The starting design is a nanobody that lies against a bacterial DUF5615 domain-containing protein, touching it with all three CDR loops.

Target sequence: MLLDEDSQAKHLVSLLKMAGHDVWTINEAGIGGALDDVVLDYAAQQGRVLLTRNCDDFLDLHQATPTHAGILAVYQDAEPAKNMSYQAIEIAIGNLETSGVPITNQFIVLNQWNY

Starting design: EVQLAESGGGLVEPGGSLRLSCAASGRIRFMLSAGWGRQAPGKQRELVATIALFEFIKYVDSVKGRFTISRDNAKNTVYLQMNSLKPEDTAVYYCNARYLNRNGLIEDSWGQGTQVTVSS

This is the structural model for those sequences.
Amino acid sequence: MLLDEDSQAKHLVSLLKMAGHDVWTINEAGIGGALDDVVLDYAAQQGRVLLTRNCDDFLDLHQATPTHAGILAVYQDAEPAKNMSYQAIEIAIGNLETSGVPITNQFIVLNQWNY
Amino acid sequence: EVQLAESGGGLVEPGGSLRLSCAASGRIRFMLSAGWGRQAPGKQRELVATIALFEFIKYVDSVKGRFTISRDNAKNTVYLQMNSLKPEDTAVYYCNARYLNRNGLIEDSWGQGTQVTVSS
């Protein structure tokens, strides 16, 4: 799993690693500040699912070139109190993995999996 | 501003069937899930069936095997086939949609509700 620059909060990285995910951040990969197309290409080459809060930019990239290991997008809620916490993100990833839904080549709105 | 219009409620004998429909209209960038909740008098509303992307379907245990949720993406419509109805299924049934609005934000919308009454 690769976390983009907007998703690499230390607390979130810790939660995902404690849940058993193999987590890289853009800064750990040495491409901090890279354009979104470079970030997605790097994730695809490494076979890593990309976690992002930069949802619309990566949706556009997905629509242009849908071949990658998968994109998990976290959108904000119209009610800010319902915004996903870091723990909710970890829970949603687990629910997605348990569901058996394919992740490769998909743009997945992770908010749907917070149940 | 998604609008949800339910139909198909009514009075039915125990063991009977009803089919609920919910049509969605308005500005939707992306439909995440649709579903049905119900609220019996004096109780909180509960989600009973949901259908999400990739045909990911969930039911509460009390309706499994009796209710079937489906959708028609071309009509932006979701259906709830309710079979083997019991008096305890009596409630107002509300359509629910969870979607990405035009401002890029997640919203939950609920319809006005349709009464289902199961009585001999």

Residues are numbered sequentially along each chain, without an antibody scheme. All structures and outcomes here are computed predictions, and real binding may differ.

In CDR1, Arg29 forms a salt bridge with target Asp56, while Phe30 and Leu32 rest on target Val109. In CDR2, Ala52 meets target Gln112, Phe54 covers target Val101 and Gln106, and Phe56 lies against target Ser99, Trp113 and Tyr115. In CDR3, Arg98 hydrogen-bonds to the backbone of target Asn111. Leu100, Leu105, Ile106 and Glu107 line the target loop from Tyr75 to Ala78, with Ile106 pairing backbone to backbone with Gln76 and Ala78.

The first step, Phe56Ile in CDR2, improves predicted binding. The isoleucine gives up the ring's contacts and only grazes target Val101 and Gln112, but the backbone of binder Leu53 gains a hydrogen bond to Gln112. A smaller side chain may let the loop settle more comfortably. This variant becomes the working design.

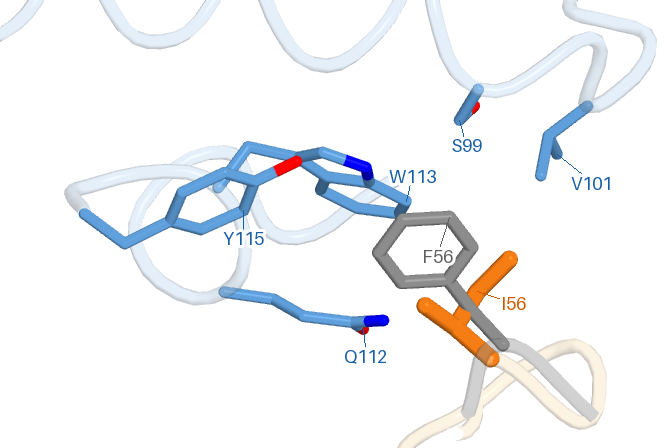
Phe56Ile near target Ser99, Val101, Gln112, Trp113 and Tyr115, with the old side chain in gray, the new in orange and target residues in blue. Each close-up shows one of several predicted models, with close polar atoms joined by dashes; the discussion ignores those that don't recur across predictions.

Leu105Thr with Ile106Trp, both in CDR3, is a large predicted regression. The original pair fits along the target's Tyr75 to Ala78 loop, whereas the variant cannot be placed reliably. Threonine offers less nonpolar surface and tryptophan may crowd the backbone pairing, but their effects cannot be separated.

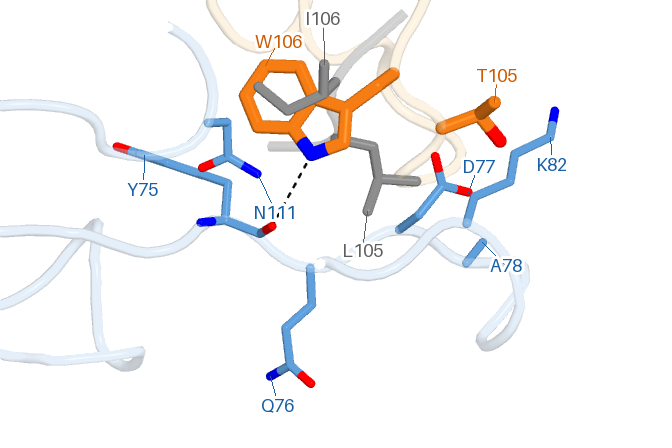
Leu105Thr and Ile106Trp beside target Tyr75 to Ala78, Lys82 and Asn111.

The variant with Arg29Asn and Leu105Asp is expected to bind far less tightly than the working design, and its position on the target is uncertain. Asparagine cannot form the salt bridge to target Asp56, and aspartate brings a negative charge to where leucine lay against target Asp77. Either could be responsible.

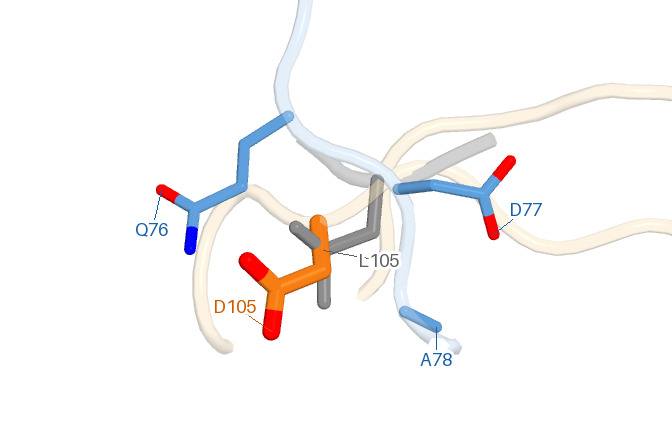
Leu105Asp beside target Gln76, Asp77 and Ala78.

Carrying Phe54Thr and Arg98Leu, the modelled complex appears far less stable, again without a dependable pose. Threonine is too small to replace a ring spanning target Val101, Gln106, Ile108 and Trp113, and leucine cannot donate arginine's hydrogen bond to target Asn111. CDR2 and CDR3 may each lose a foothold.

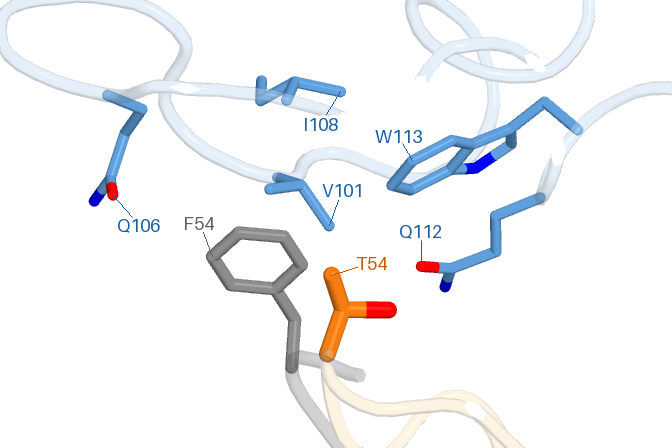
Phe54Thr, laid onto the earlier design's pose, with target Val101, Gln106, Ile108, Gln112 and Trp113.

With Glu107Asp, the binder is predicted to rank alongside the working design. Both acids rest on target Ala78, so the extra length of glutamate seems unnecessary. The substitution is not kept.

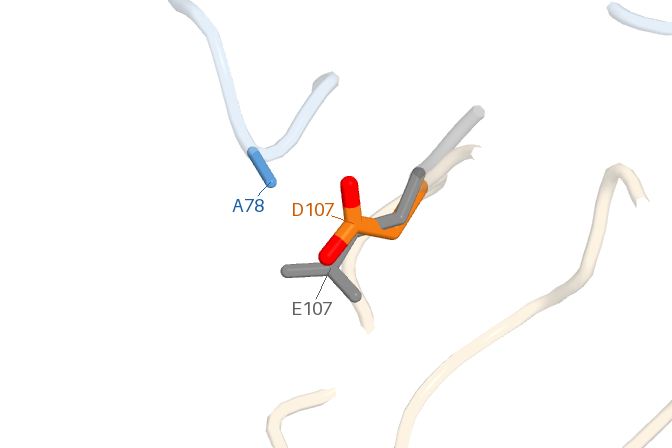
Glu107Asp beside target Ala78.

Phe30Arg in CDR1 worsens predicted binding. The side chain leaves target Val109 for Leu59, and the binder's Leu53 hydrogen bond and Leu105 contact with target Asp77 disappear, although Arg98 gains a hydrogen bond to target Gln112. A charged group is probably a poor match for these nonpolar neighbours of position 30.

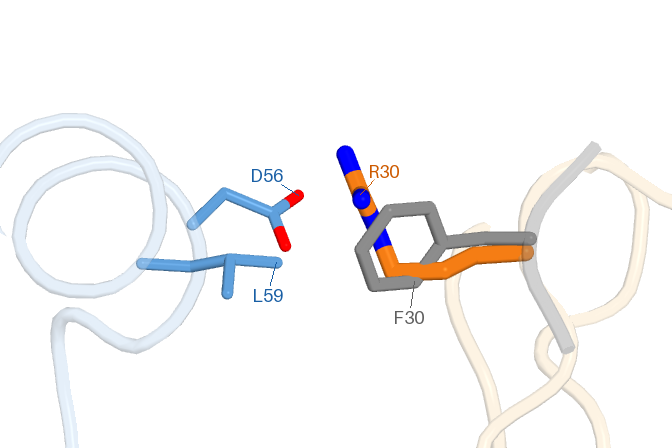
Phe30Arg near target Asp56 and Leu59, with the old binder laid onto the new pose.

Phe30Leu with Leu100Val is a predicted improvement. Leu30 settles on target Phe107 instead of Val109, and Val100 keeps the contact with target Tyr75. Binder Arg29 adds a salt bridge to target Asp60, while Arg98 trades its hydrogen bond to target Asn111 for one to Gln112. The same Leu53 and Leu105 contacts are lost as in the previous step, so those losses need not be costly. The smaller hydrophobic residues may seat the loops better, though neither can be credited alone. Both enter the working design.

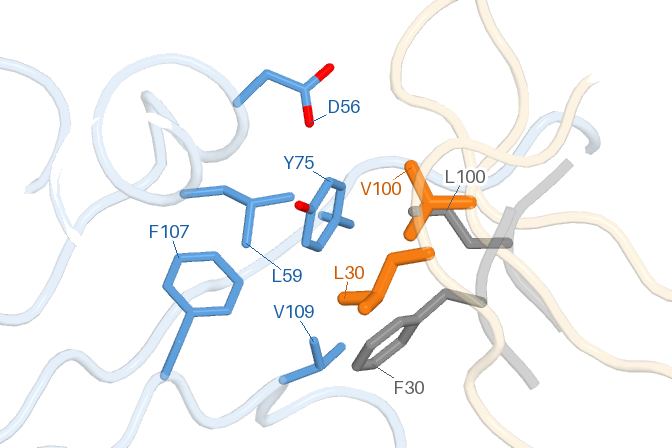
Phe30Leu and Leu100Val with target Asp56, Leu59, Tyr75, Phe107 and Val109.

The Ala52Phe variant is expected to bind about as tightly as the working design. Ala52 by now has no consistent contact, and the ring only brushes target Gln112. There seems to be room for bulk here but little for it to grip, and alanine stays.

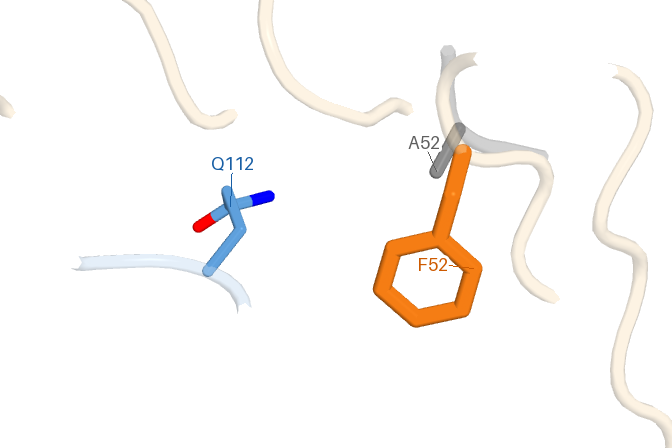
Ala52Phe beside target Gln112.

Carrying Leu105Phe, the modelled complex appears as stable as before. The ring keeps leucine's contacts with target Gln76 and Ala78 and adds Asp77, with which binder Arg98 now forms a salt bridge. The additions bring no clear gain. Either large hydrophobic residue seems adequate, and leucine stays.

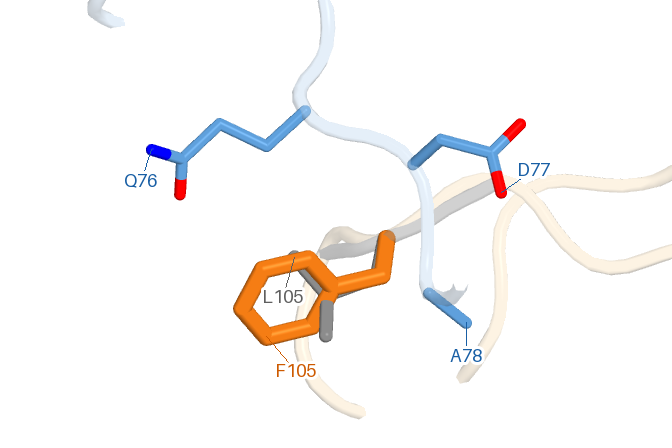
Leu105Phe beside target Gln76, Asp77 and Ala78.

With Asp108Leu in CDR3, the predicted standing is about the same. Leucine removes a negative charge close to target Asp77 but finds no lasting contact. Around target Gln112, the binder regains the Leu53 hydrogen bond and loses the Leu32 contact and the Arg98 hydrogen bond. These changes may cancel, and the substitution is set aside.

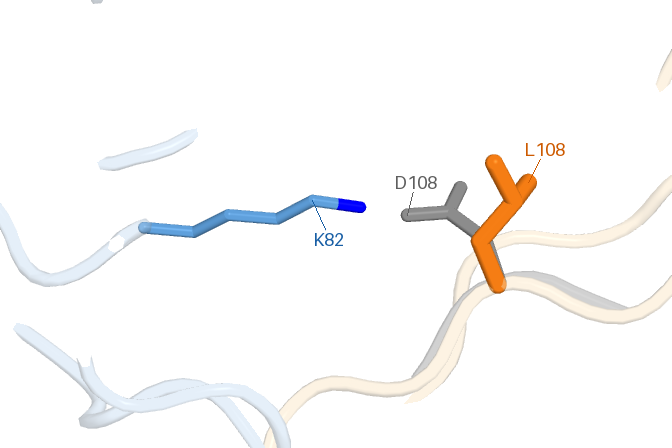
Asp108Leu near target Lys82.

Ile56Tyr with Arg98His worsens predicted binding. Ile56 now rests on target Trp113, a contact tyrosine does not hold. Histidine only skims target Gln112, where arginine both lay against it and made a hydrogen bond. A new bond from the binder's Leu32 backbone to Gln112 evidently does not make up for the two losses.

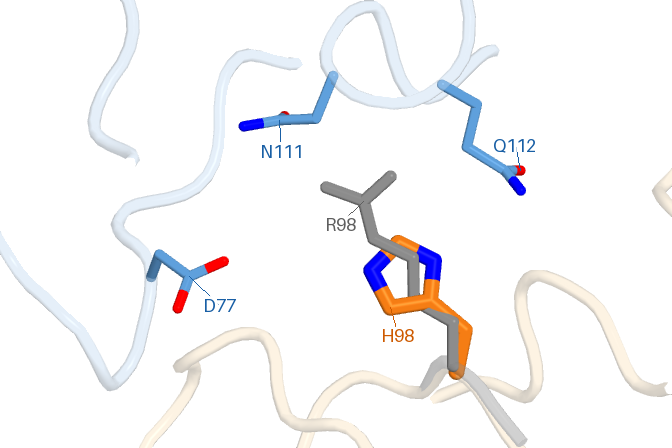
Arg98His near target Asp77, Asn111 and Gln112.

Ser33Ala in CDR1 brings no appreciable predicted change. Both side chains make only glancing contact with target Gln112, so the hydroxyl seems to contribute little. Serine is retained.

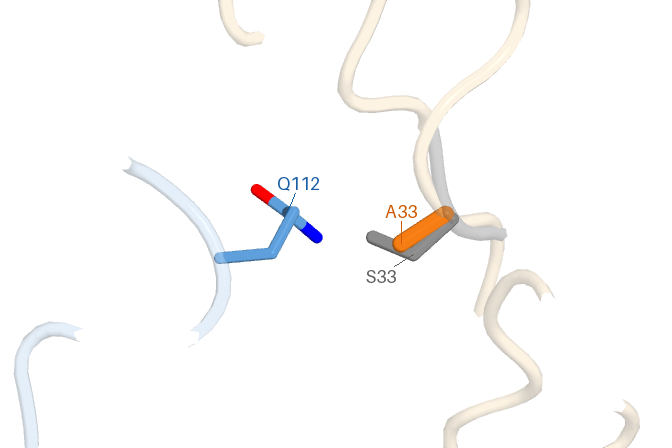
Ser33Ala beside target Gln112.

The variant with Leu30Val and Phe54Trp is expected to bind less tightly than the working design. Valine loses target Phe107 and only grazes Leu59 and Tyr75. Tryptophan covers target Val101, Gln106 and Ile108, just as phenylalanine does. The contacts point to the shorter reach at position 30, though a cost from the larger ring cannot be excluded.

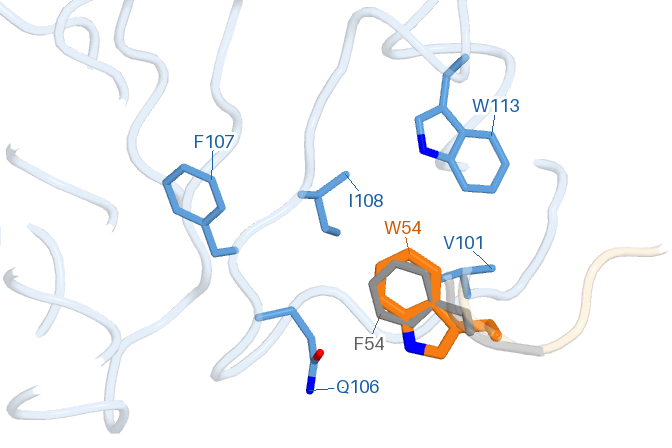
Phe54Trp with target Val101, Gln106, Phe107, Ile108 and Trp113.

Carrying Arg98Glu, the modelled complex appears less stable. Arginine's hydrogen bond and close fit to target Gln112 vanish, and glutamate finds no steady partner. This single substitution shows that position 98 matters in itself, probably because a long, positive hydrogen-bond donor suits a site near the acidic target Asp77.

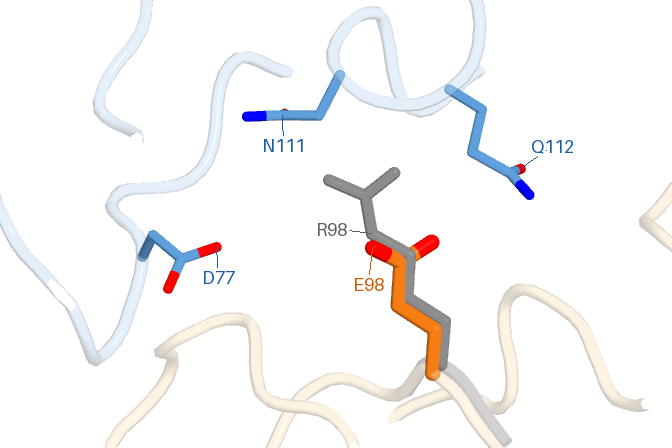
Arg98Glu near target Asp77, Asn111 and Gln112.

With Phe54Leu and Ile106Lys, the binder is predicted to rank below the working design. Leu54 keeps target Gln106 but loses Val101 and Ile108. Lys106 preserves the backbone pairing and gains a salt bridge to target Asp77, but loses Tyr75. That bridge and a new hydrogen bond from binder Ser33 to target Gln112 apparently do not repay the lost hydrophobic contact.

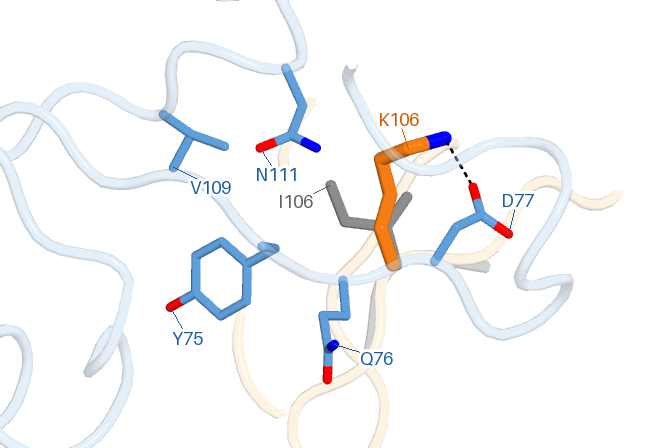
Ile106Lys with target Tyr75, Gln76, Asp77, Val109 and Asn111.

Leu30Ala with Arg98Tyr greatly worsens predicted binding. Alanine loses target Phe107, and tyrosine lies against target Asn111 and Gln112 without arginine's hydrogen bond. Binder Arg29 also loses its bridge to target Asp60. New contacts appear, including binder Leu32 on target Tyr75 and binder Phe54 on target Leu59, but they suggest a shifted binder more than a better fit.

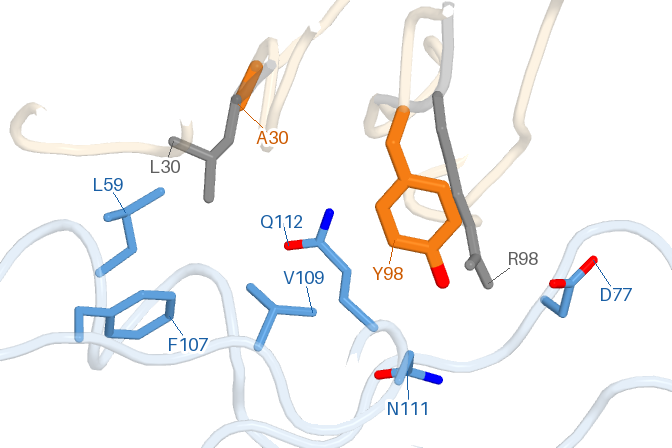
Leu30Ala and Arg98Tyr with target Leu59, Asp77, Phe107, Val109, Asn111 and Gln112.

Arg29Leu with Asp108Gly is a predicted regression. Leucine only brushes target Asp56, where arginine bonded to its backbone and bridged both Asp56 and Asp60. Glycine makes no stable contact, and binder Arg98 loses its hydrogen bond to target Gln112. Since replacing Asp108 with leucine was tolerated, the lost salt bridges are the likelier cause, although glycine could also loosen CDR3.

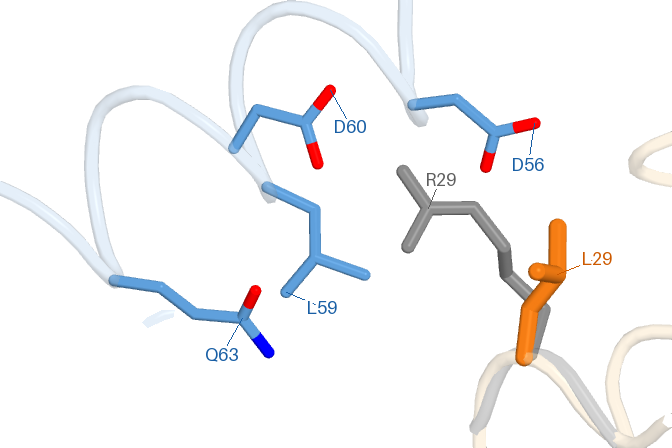
Arg29Leu near target Asp56, Leu59, Asp60 and Gln63.

The variant with Ser33His and Arg98Thr is expected to bind less tightly than the working design. Histidine, like serine, is only at the fringe of target Gln112, while threonine gives up arginine's hydrogen bond and most of its contact there. Position 98 is the more plausible source of the loss.

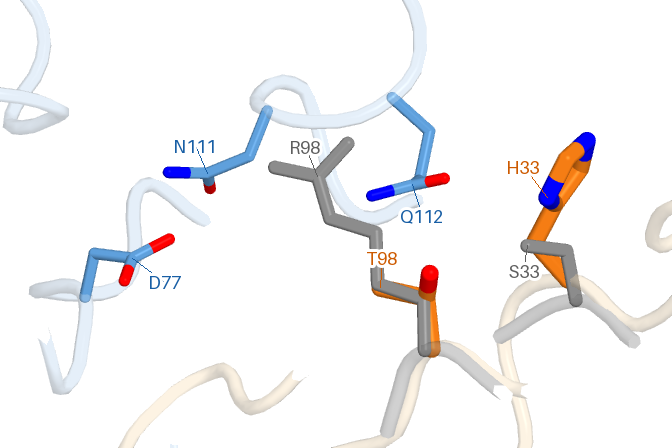
Ser33His and Arg98Thr near target Asp77, Asn111 and Gln112.

Carrying Ala52Phe and Leu53Glu in CDR2, the modelled complex appears more stable, and both substitutions are kept. Phe52 only grazes target Gln112, and neither leucine nor glutamate at position 53 holds a steady contact. Ala52Phe alone was neutral, so the gain seems to need Leu53Glu, by itself or in combination. Binder Arg98 forms a salt bridge with target Asp77, but that also occurred with Leu105Phe without benefit, so the contacts leave the gain unexplained.

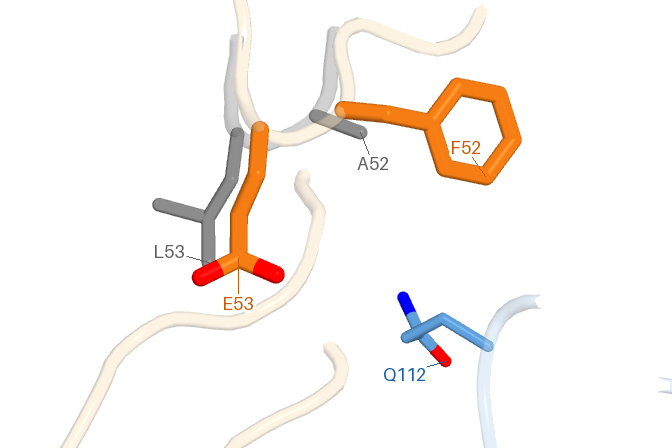
Ala52Phe and Leu53Glu near target Gln112.

This variant is the best overall. It carries Phe30Leu, Ala52Phe, Leu53Glu, Phe56Ile and Leu100Val, has a confidently modelled interface, and is predicted to bind far better than the starting design.

Final design: EVQLAESGGGLVEPGGSLRLSCAASGRIRLMLSAGWGRQAPGKQRELVATIFEFEIIKYVDSVKGRFTISRDNAKNTVYLQMNSLKPEDTAVYYCNARYVNRNGLIEDSWGQGTQVTVSS

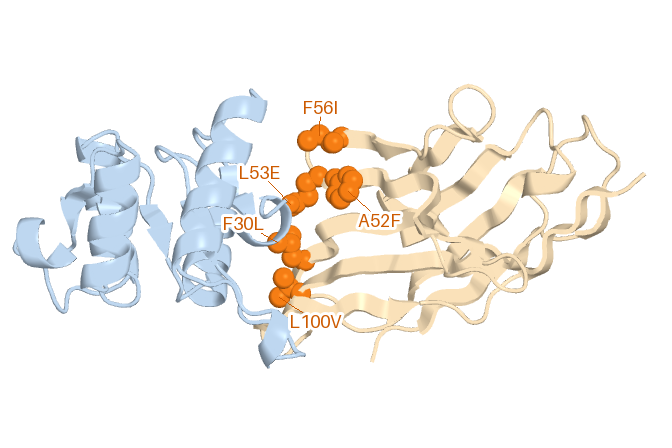
The final complex, with the target in pale blue, the binder in pale orange and side chains that differ from the start as orange spheres.

The predictions favor a binder that combines two arginines with well-sized hydrophobic residues. Arg29 meets the target's helical Asp56 and Asp60, and Arg98 reaches target Asp77 and Gln112. Along the target's strand, the favored residues are Leu30 on Phe107, Leu32 on Val109, and Phe54 across Gln106, Ile108 and nearby Val101, with a compact Ile56 against target Trp113. The target's Tyr75 to Ala78 loop suits Val100, leucine or phenylalanine at binder position 105, and Ile106 with its backbone pairing. Binder positions 33, 52, 107 and 108 tolerate the single substitutions tried, and Glu53 accompanies a gain without a clear contact.

The changes to avoid are replacing either arginine, placing a charged or very short side chain at position 30, shrinking Phe54, restoring a ring at 56, making 105 small and polar, and putting bulk or charge at 106. Many of these were tried only in pairs, so the firmest preferences are arginine over glutamate at 98, isoleucine over phenylalanine at 56, and a hydrophobic residue over arginine at 30.